Fitting a nanobody to a 4-fold beta flower protein

The starting design is a 125-residue nanobody, modelled against mostly loop residues of a 4-fold beta flower domain-containing protein from a Dehalococcoidia bacterium. Every structure and binding effect described here is a computed prediction, not a measurement.

Target: MEAIYDSRGHVLGWRRRATIFDPAGNPRAFISQRALFTYDGKFLGRLEDGWYRDPEGHPVAFEAHASGGPMRPVLQPGAVPPLPDPDPAPLPVGPLPPPPRIRSSKWSPLDWDRFLRGAPVAYQ

Starting nanobody: QVQLVESGGGSVQAGGSLRLSCVASGDISRILILGWFRQAPGKEREGVAALFIKTGNTYYADSVKGRFTVSLDNAKNTVYLQMNSLKPEDTALYYCAAYASPGGGGGGDNPKVYWGQGTQVTVSA

Computed backbone of the complex, before any changes:
Amino acid sequence: MEAIYDSRGHVLGWRRRATIFDPAGNPRAFISQRALFTYDGKFLGRLEDGWYRDPEGHPVAFEAHASGGPMRPVLQPGAVPPLPDPDPAPLPVGPLPPPPRIRSSKWSPLDWDRFLRGAPVAYQ
Amino acid sequence: QVQLVESGGGSVQAGGSLRLSCVASGDISRILILGWFRQAPGKEREGVAALFIKTGNTYYADSVKGRFTVSLDNAKNTVYLQMNSLKPEDTALYYCAAYASPGGGGGGDNPKVYWGQGTQVTVSA
């Protein structure tokens, strides 16, 4: 079970193996070949070296062991989302991910909720 | 509530073919993924094939690519797994599964998984 942190060091949710859980503890996305997908097959981004990156390669969130990304914030004390049920749904055979993008050190404009919904990213 | 009923399992010699069927009933309008899993004795259940309803796209485990085909008959609410060029290592209990939204829209709904009872496939050398 891995805690997922935002750019300010607050816990956003949990990952267990290849399953991403929303703050209510329900399965929200799954990982196939380092890529995150919704259960209706939408590509969300990638998890590489502990960094959650949007489709353009910008970090949205990280895990405590993350390396090779932007400067990490001090982890903040506070309320954490409930732990998910111990028996997550099994991993479906998923889509092939798109080719990886160049990793950026600039944080994504997406917050975690918009990232998990697959919201479009508007950059300069 | 989704109910799944599998059929078509059996014994076959290596190189043979089988077609598994899975009839879905109940609240099927909420189904996001129809998939096939298998579990051999002493192994974890593994995904074999999946059909994503929204896109119609199909995906396969590497061990079955080119030999197995998943398809859907919308009129009969039936998903099929055509298994060709069967090998002894394909011997397993095969399960149909449905990943269904409990309600509400938007990408990444919180699915529940519904399982069939399983159908045995045995491939002899």
């Amino acid at each position: 079970m891995e805690a997922i942190y935002d750019s300010r060091g607050h816990v956003l949710g949990w990952r267990r193996r290849a399953t991403i859980f929303d703050p209510a503890g329900n399965p929200r996305a799954f990982i196939s070949q380092r890529a995150l997908f919704t259960y209706d097959g939408k590509f969300l981004g990638r998890l590489e070296d502990g960094w959650y990156r949007d489709p353009e390669g910008h970090p949205v969130a990280f895990e405590a062991h993350a390396s090779g990304g932007p400067m990490r914030p001090v982890l903040q004390p506070g309320a954490v989302p409930p732990l998910p049920d111990p028996d997550p749904a099994p991993l479906p055979v998923g889509p092939l991910p798109p080719p990886p993008r160049i990793r950026s050190s600039k944080w994504s404009p997406l917050d975690w909720d918009r990232f998990l919904r697959g919201a479009p990213v508007a950059y300069q | 509530q989704v109910q799944l009923v599998e059929s078509g399992g059996g014994s076959v010699q290596a190189g043979g073919s089988l077609r598994l069927s899975c009839v879905a009933s109940g609240d099927i309008s909420r189904i996001l993924i129809l998939g096939w899993f298998r579990q051999a004795p002493g192994k974890e259940r593994e995904g074999v094939a999946a059909l994503f309803i929204k896109t119609g796209n199909t995906y396969y485990a590497d061990s079955v690519k080119g030999r197995f085909t998943v398809s859907l008959d919308n009129a009969k609410n039936t998903v099929y797994l055509q298994m060709n060029s069967l090998k002894p290592e394909d011997t397993a209990l095969y399960y149909c599964a449905a990943y269904a939204s409990p309600g509400g829209g938007g990408g990444g709904d919180n699915p529940k998984v519904y399982w069939g009872q399983g159908t045995q496939v045995t491939v002899s050398a």

Numbering runs sequentially along each chain, without antibody conventions. The binder's Leu32 and Ile33 in CDR1, and Tyr99 and Pro111 in CDR3, gather around the target's Tyr39. In CDR2, Phe52 covers the target's Phe30, Asp40, Gly41, Gly94 and Pro95, while Lys54 pairs with its Asp40. The binder's Phe37, Ala50, Tyr59, Val113 and Trp115 line the target's proline-rich stretch from Ala89 to Pro95. Each step changes the running best, initially this design.

What verdict would you give L32Y, G108Q and N110K for predicted binding? Unfavourable; it goes down. Leu32 packs on the target's Tyr39, while in CDR3 Gly108 skims the surface nearby and Asn110 rests on the target's Asn26. With all three enlarged, no reliable pose emerges. Crowding is possible, but no single change can be blamed.

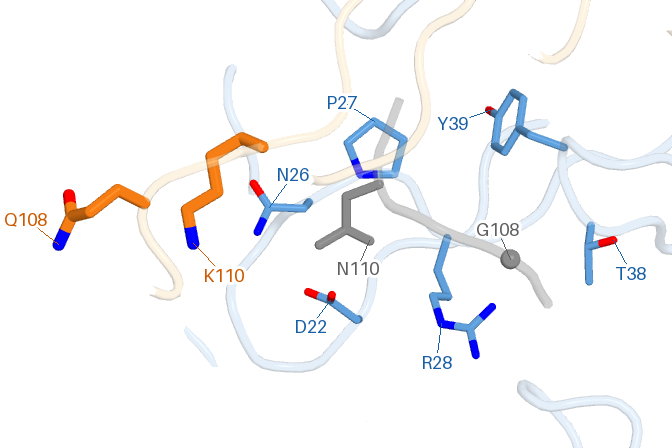
N110K and G108Q on the earlier pose near the target's Asn26, Arg28 and Tyr39, with old side chains gray, new ones orange and target residues blue. In every panel, a dashed line is a polar contact in that particular model; the text counts only contacts that most of the models share.

Would Y99E, G108P and N110D be a predicted gain or loss? A loss. Tyr99 lies against the target's Tyr39 and Pro92 and hydrogen-bonds to the backbone of Pro90. The variant cannot be placed with confidence. Glutamate seems ill suited to those rings, though the other changes may contribute.

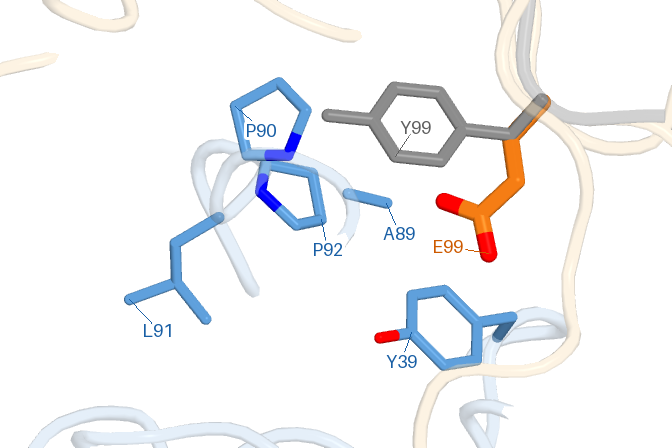
Y99E on the earlier pose, with the target's Tyr39, Pro90 and Pro92.

Is the K54I, G107Y and D109E variant predicted to improve on the running best? No, it falls behind, with no dependable pose. Isoleucine cannot reproduce Lys54's salt bridge to the target's Asp40, which may matter more than replacing the lightly touching CDR3 residues Gly107 and Asp109.

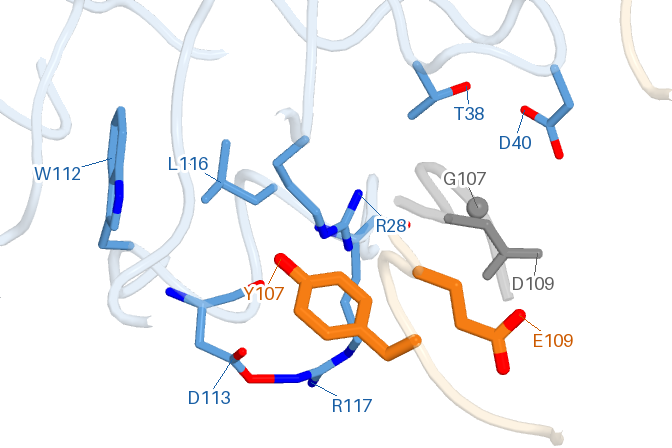
G107Y and D109E on the earlier pose, near the target's Arg28, Asp40 and Arg117.

What is your verdict on L32P with K54R? Unfavourable; predicted binding drops, and the placement is uncertain. Arginine keeps the charge that pairs with the target's Asp40, whereas proline shortens the side chain facing its Tyr39 and constrains the backbone. That makes proline the likelier culprit.

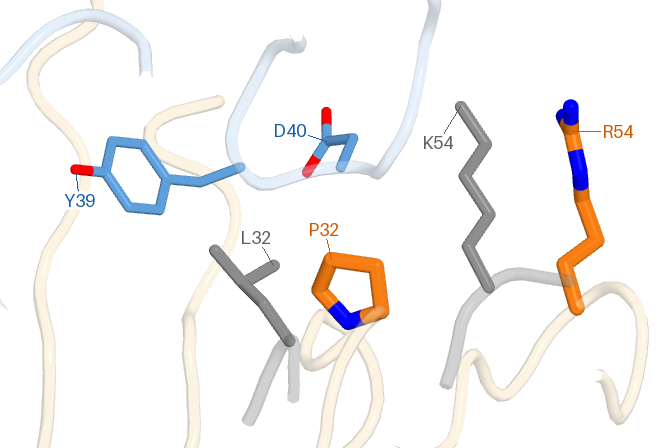
L32P and K54R beside the target's Tyr39 and Asp40.

Would F52L with N110H be a gain or a loss? A predicted loss, without a convincing pose. Phe52 spans a patch including the target's Phe30, Gly41 and Gly94. Glycines let a flat ring lie close to the backbone, which leucine may do less well, but histidine's effect near the target's Asn26 cannot be separated out.

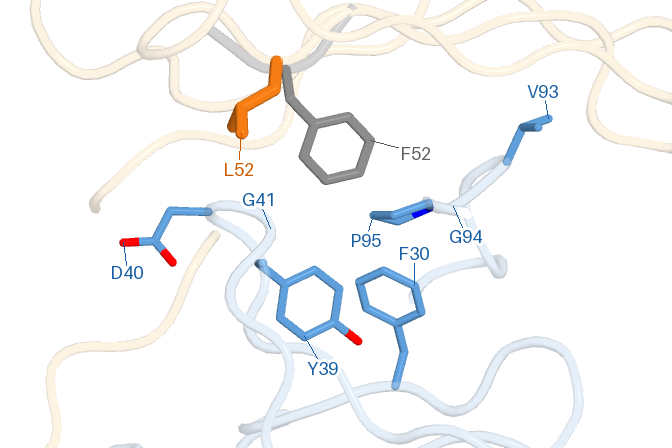
F52L on the earlier pose, with the target's Phe30, Gly41 and Gly94.

Are I33T, A50M and G108K expected to beat the running best? No, they are a step backward, and the docking is unresolved. Threonine offers less nonpolar surface than Ile33 to the target's Tyr39 and Pro92, methionine needs more room than Ala50 beside its Val93, and lysine brings positive charge near its Arg28. Any could hurt.

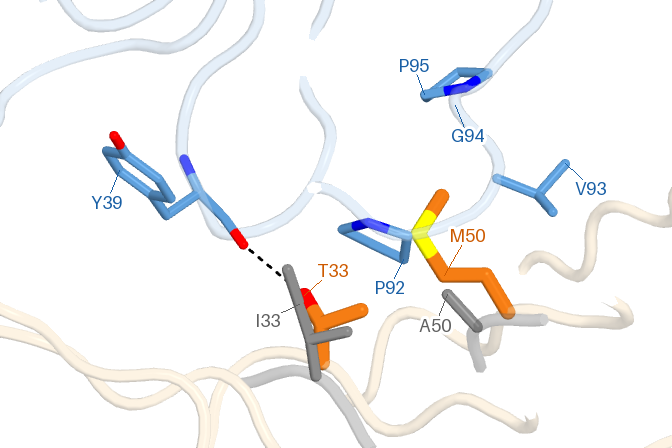
I33T and A50M near the target's Tyr39, Pro92 and Val93.

How would you judge D109W? Favourable; predicted binding goes up. Asp109 only brushes the target's Pro27 and Arg28, whereas tryptophan packs against Arg28 and the helix residue Arg117. A broad ring can lie along arginine side chains, which plausibly outweighs giving up a poorly engaged negative charge. This becomes the running best.

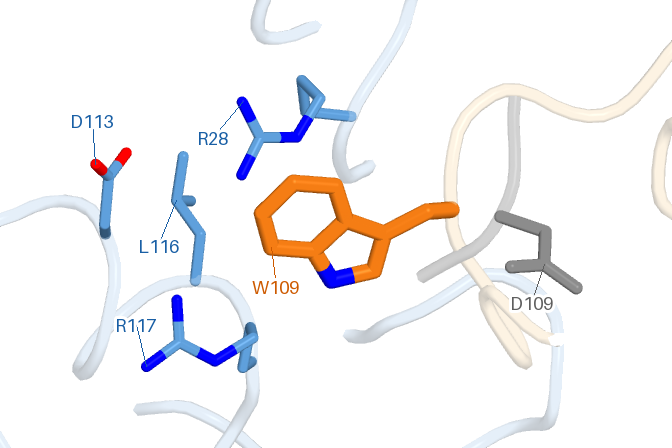
D109W with the target's Arg28 and Arg117.

Would P102S, W109F and P111V, all in CDR3, be a gain or a loss? A predicted gain. Position 102 makes no lasting contact either way, and Phe109 merely grazes the target's Arg28 and Tyr39. Val111 keeps the packing on Tyr39 and, having the amide hydrogen proline lacks, takes over a backbone hydrogen bond to the target's Pro27 from Asn110. Asn110 now bonds to the target's Asp22, and Tyr99 gains packing on its Pro90. This rearrangement may explain the gain, though no change is isolated. All three carry forward.

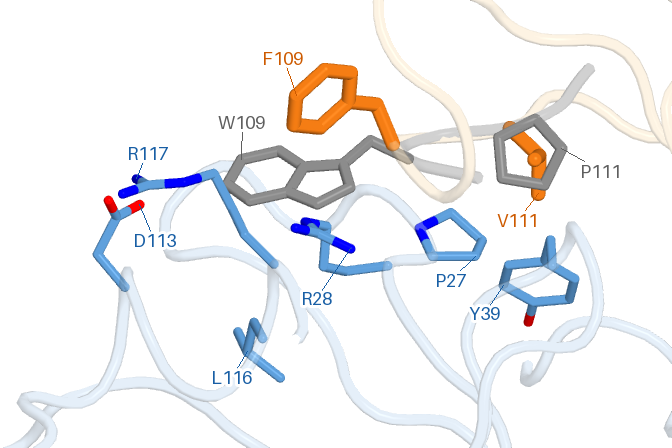
W109F and P111V near the target's Pro27, Arg28, Tyr39 and Arg117.

Is N110I with V111L a predicted improvement? No, a large step backward. Leu111 keeps the backbone bond to the target's Pro27 and still packs on Tyr39. Ile110 still touches the target's Asn26 but cannot hydrogen-bond to Asp22. That missing bond or leucine's extra bulk could be responsible.

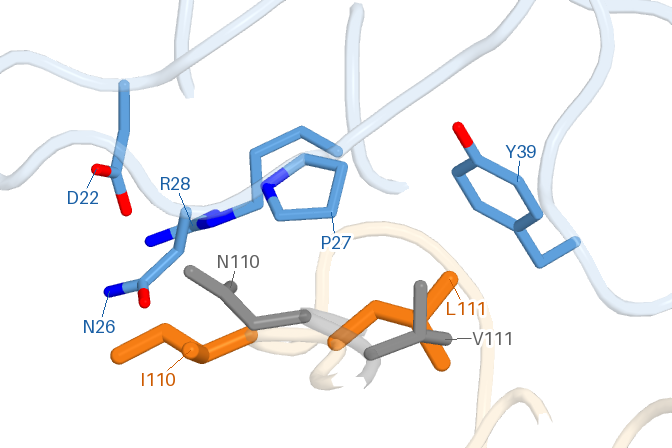
N110I and V111L with the target's Asp22, Asn26, Pro27 and Tyr39.

What verdict would you give K54N with Y99K? Very unfavourable; predicted binding falls sharply, leaving no trustworthy pose. Asparagine gives up the charge facing the target's Asp40, and lysine removes the ring lying against its Tyr39, Pro90 and Pro92. Either might be enough.

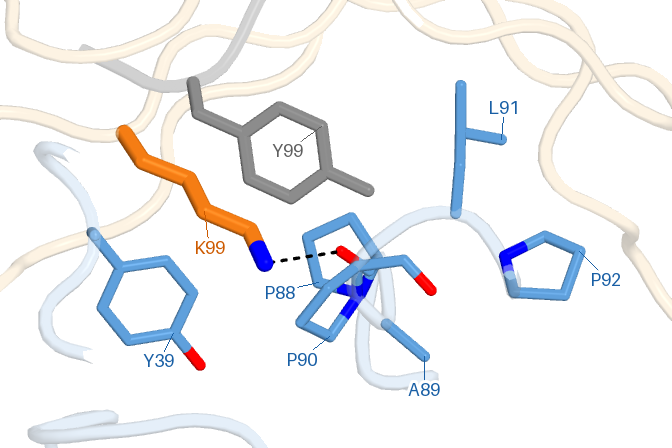
Y99K with the target's Tyr39, Pro90 and Pro92.

Would Y99R be a gain or a loss? A large predicted loss, and the binder finds no settled position. Arginine can donate hydrogen bonds, but apparently cannot replace tyrosine among the target's Tyr39 and prolines. As the only change, it points to a need for an uncharged ring here.

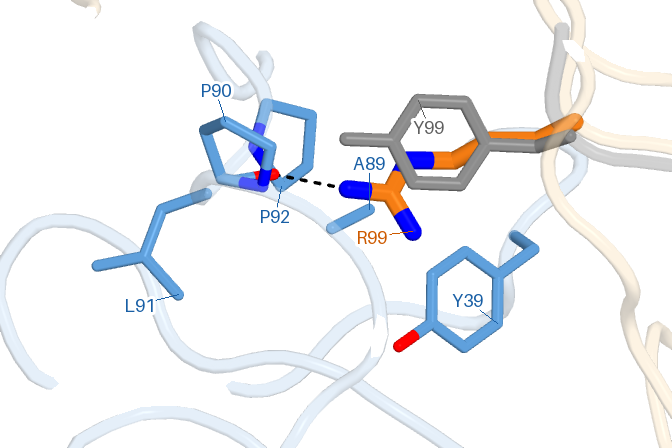
Y99R among the target's Tyr39, Pro90 and Pro92.

Are L32W, G108N and V111Y predicted to improve on the running best? No, they fall far behind, with no credible pose. Leu32 and Val111 both touch the target's Tyr39, so large rings at both may overfill that space. The effect of replacing the barely engaged Gly108 is unknown.

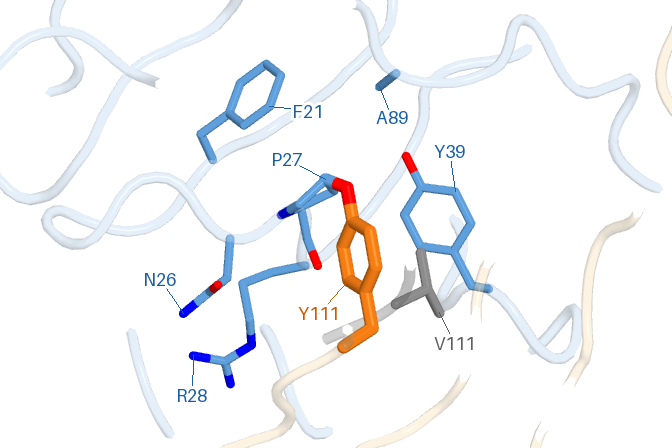
V111Y near the target's Pro27, Arg28 and Tyr39.

What verdict fits Y99D with V113I? Strongly unfavourable; predicted binding drops steeply, and the pose is in doubt. Tyr99 and CDR3's Val113 both pack on the target's Pro90. Isoleucine is a mild change, so aspartate is the stronger suspect, in line with the other charged replacements at 99.

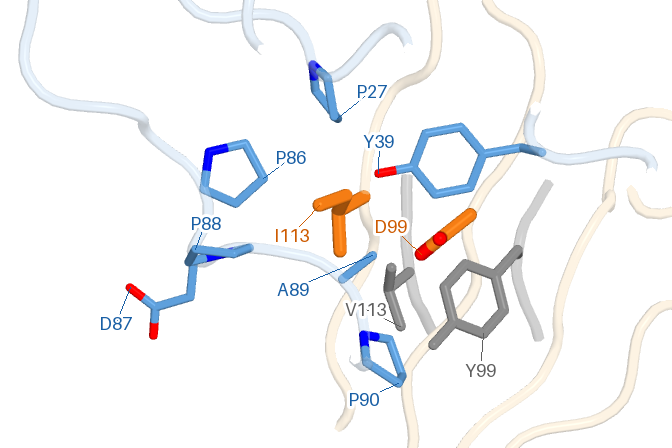
Y99D and V113I near the target's Tyr39, Ala89 and Pro90.

Would K54R with G107T be a gain or a loss? A predicted gain. Arg54 keeps the salt bridge and packing with the target's Asp40 and adds a hydrogen bond to its backbone. Thr107 lightly touches the target's Arg28 and Arg117, where glycine had no steady contact. Arginine's ability to reach both side chain and backbone is the likelier cause, though not isolated, and it adds to the suspicion of proline in the earlier L32P pairing. Both changes join the running best.

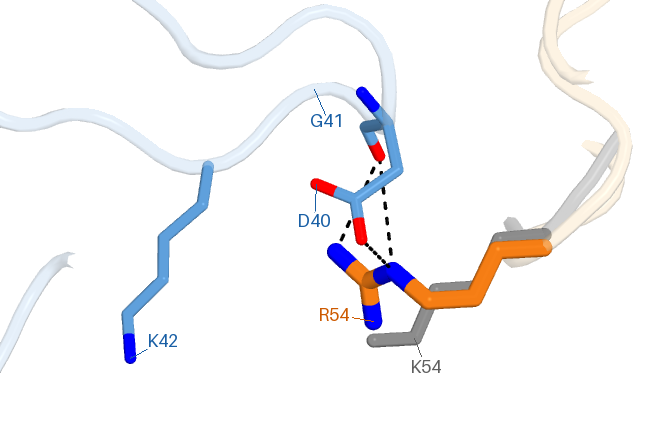
K54R beside the target's Asp40, Gly41 and Lys42.

Is I33F with T107K expected to be an improvement? No, it is far worse. Ile33 packs on the target's Tyr39 and Pro92, but Phe33 only skims Tyr39, and Lys107 holds no contact. The binder shifts: Tyr99 leaves the target's Pro90 and Pro92, and Phe52 leaves its Gly94. New contacts from Glu44 to the target's Arg17 and from Phe109 to its Arg117 do not compensate. The ring may be too bulky for isoleucine's place.

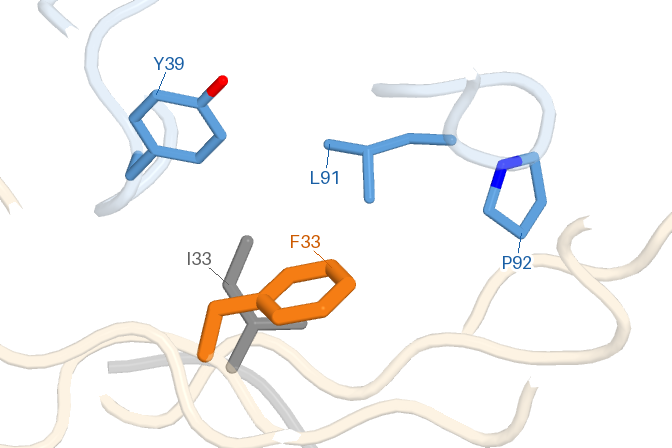
I33F with the target's Tyr39, Leu91 and Pro92.

How would you judge L32G with N110I? Very unfavourable; predicted binding goes well down. Glycine gives up most of Leu32's contact with the target's Tyr39. Ile110 packs on the target's Pro27 and Tyr39 and takes the Pro27 backbone bond from Val111, but the Asp22 bond disappears. Either loss may matter, despite Ala50 gaining contact with the target's Val93.

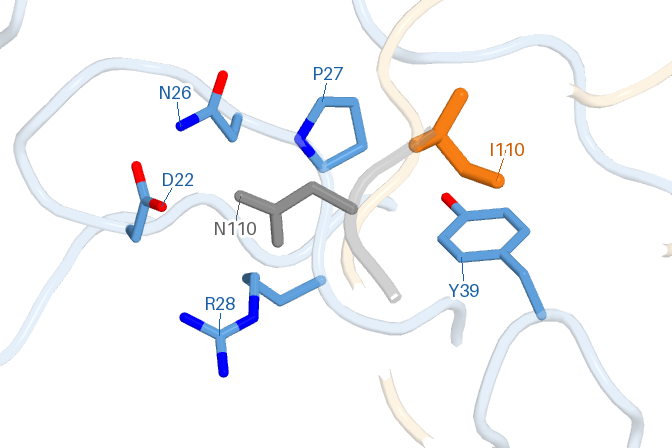
N110I near the target's Asp22, Asn26, Pro27 and Tyr39.

Would V111Y by itself be a gain or a loss? A large predicted loss. Tyrosine packs on the target's Pro27, Arg28 and Tyr39, and Phe109 gains a backbone hydrogen bond to Arg28. However, valine's backbone bond to Pro27 goes, as do the binder's contacts from Asn110 to Asp22, Ile33 to Pro92 and Tyr99 to Pro90. The larger side chain seems to make its contacts at its neighbours' expense.

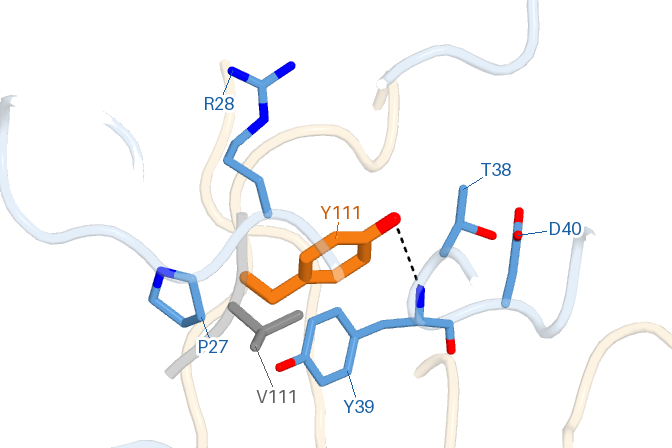
V111Y with the target's Pro27, Arg28 and Tyr39.

Are R54K, Y59L and V111Y predicted to beat the running best? No, they are far behind, with no reliable placement. Lysine undoes the arginine at the target's Asp40, and leucine removes the CDR2 ring covering its Val93, Gly94 and Pro95. Since V111Y is costly alone, this says little about either.

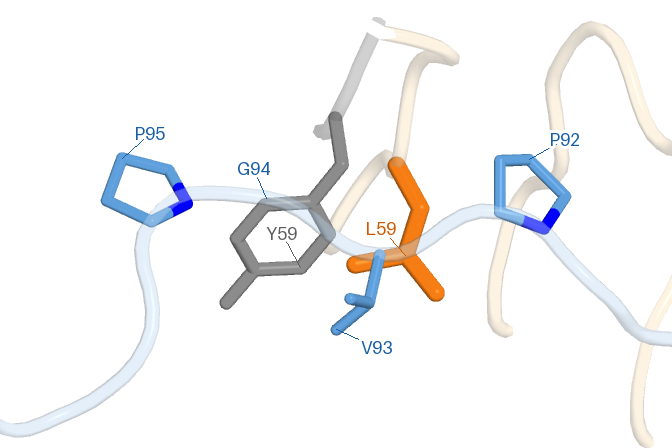
Y59L beside the target's Val93, Gly94 and Pro95.

The best design overall carries K54R, P102S, G107T, D109F and P111V. It is predicted to bind far better than the start, with moderate confidence in its interface.

Final nanobody: QVQLVESGGGSVQAGGSLRLSCVASGDISRILILGWFRQAPGKEREGVAALFIRTGNTYYADSVKGRFTVSLDNAKNTVYLQMNSLKPEDTALYYCAAYASSGGGGTGFNVKVYWGQGTQVTVSA

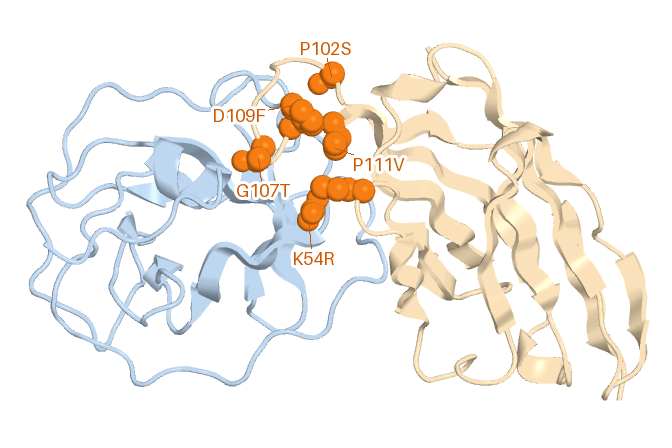
The final complex, with the target pale blue, the binder pale orange and side chains that differ from the start as orange spheres.

The predictions favour a close, mostly nonpolar fit around the target's Tyr39 and Pro90 to Pro95. On the binder, that means tyrosine at 99 and modest aliphatic side chains at 32, 33 and 111. Phe52 and Tyr59 cover the region around the target's Gly94, while Phe37, Val113 and Trp115 meet its Pro90, though none of these is tested alone. An aromatic residue at 109 is favoured near the target's Arg28.

The favoured polar contacts are Arg54 to the target's Asp40, Asn110 to its Asp22, and the backbone of Val111 to its Pro27. The clearest things to avoid are charge at 99 and tyrosine at 111. Combined changes also caution against larger rings at 32 or 33, shrinking Leu32, neutralising position 54 and replacing Asn110.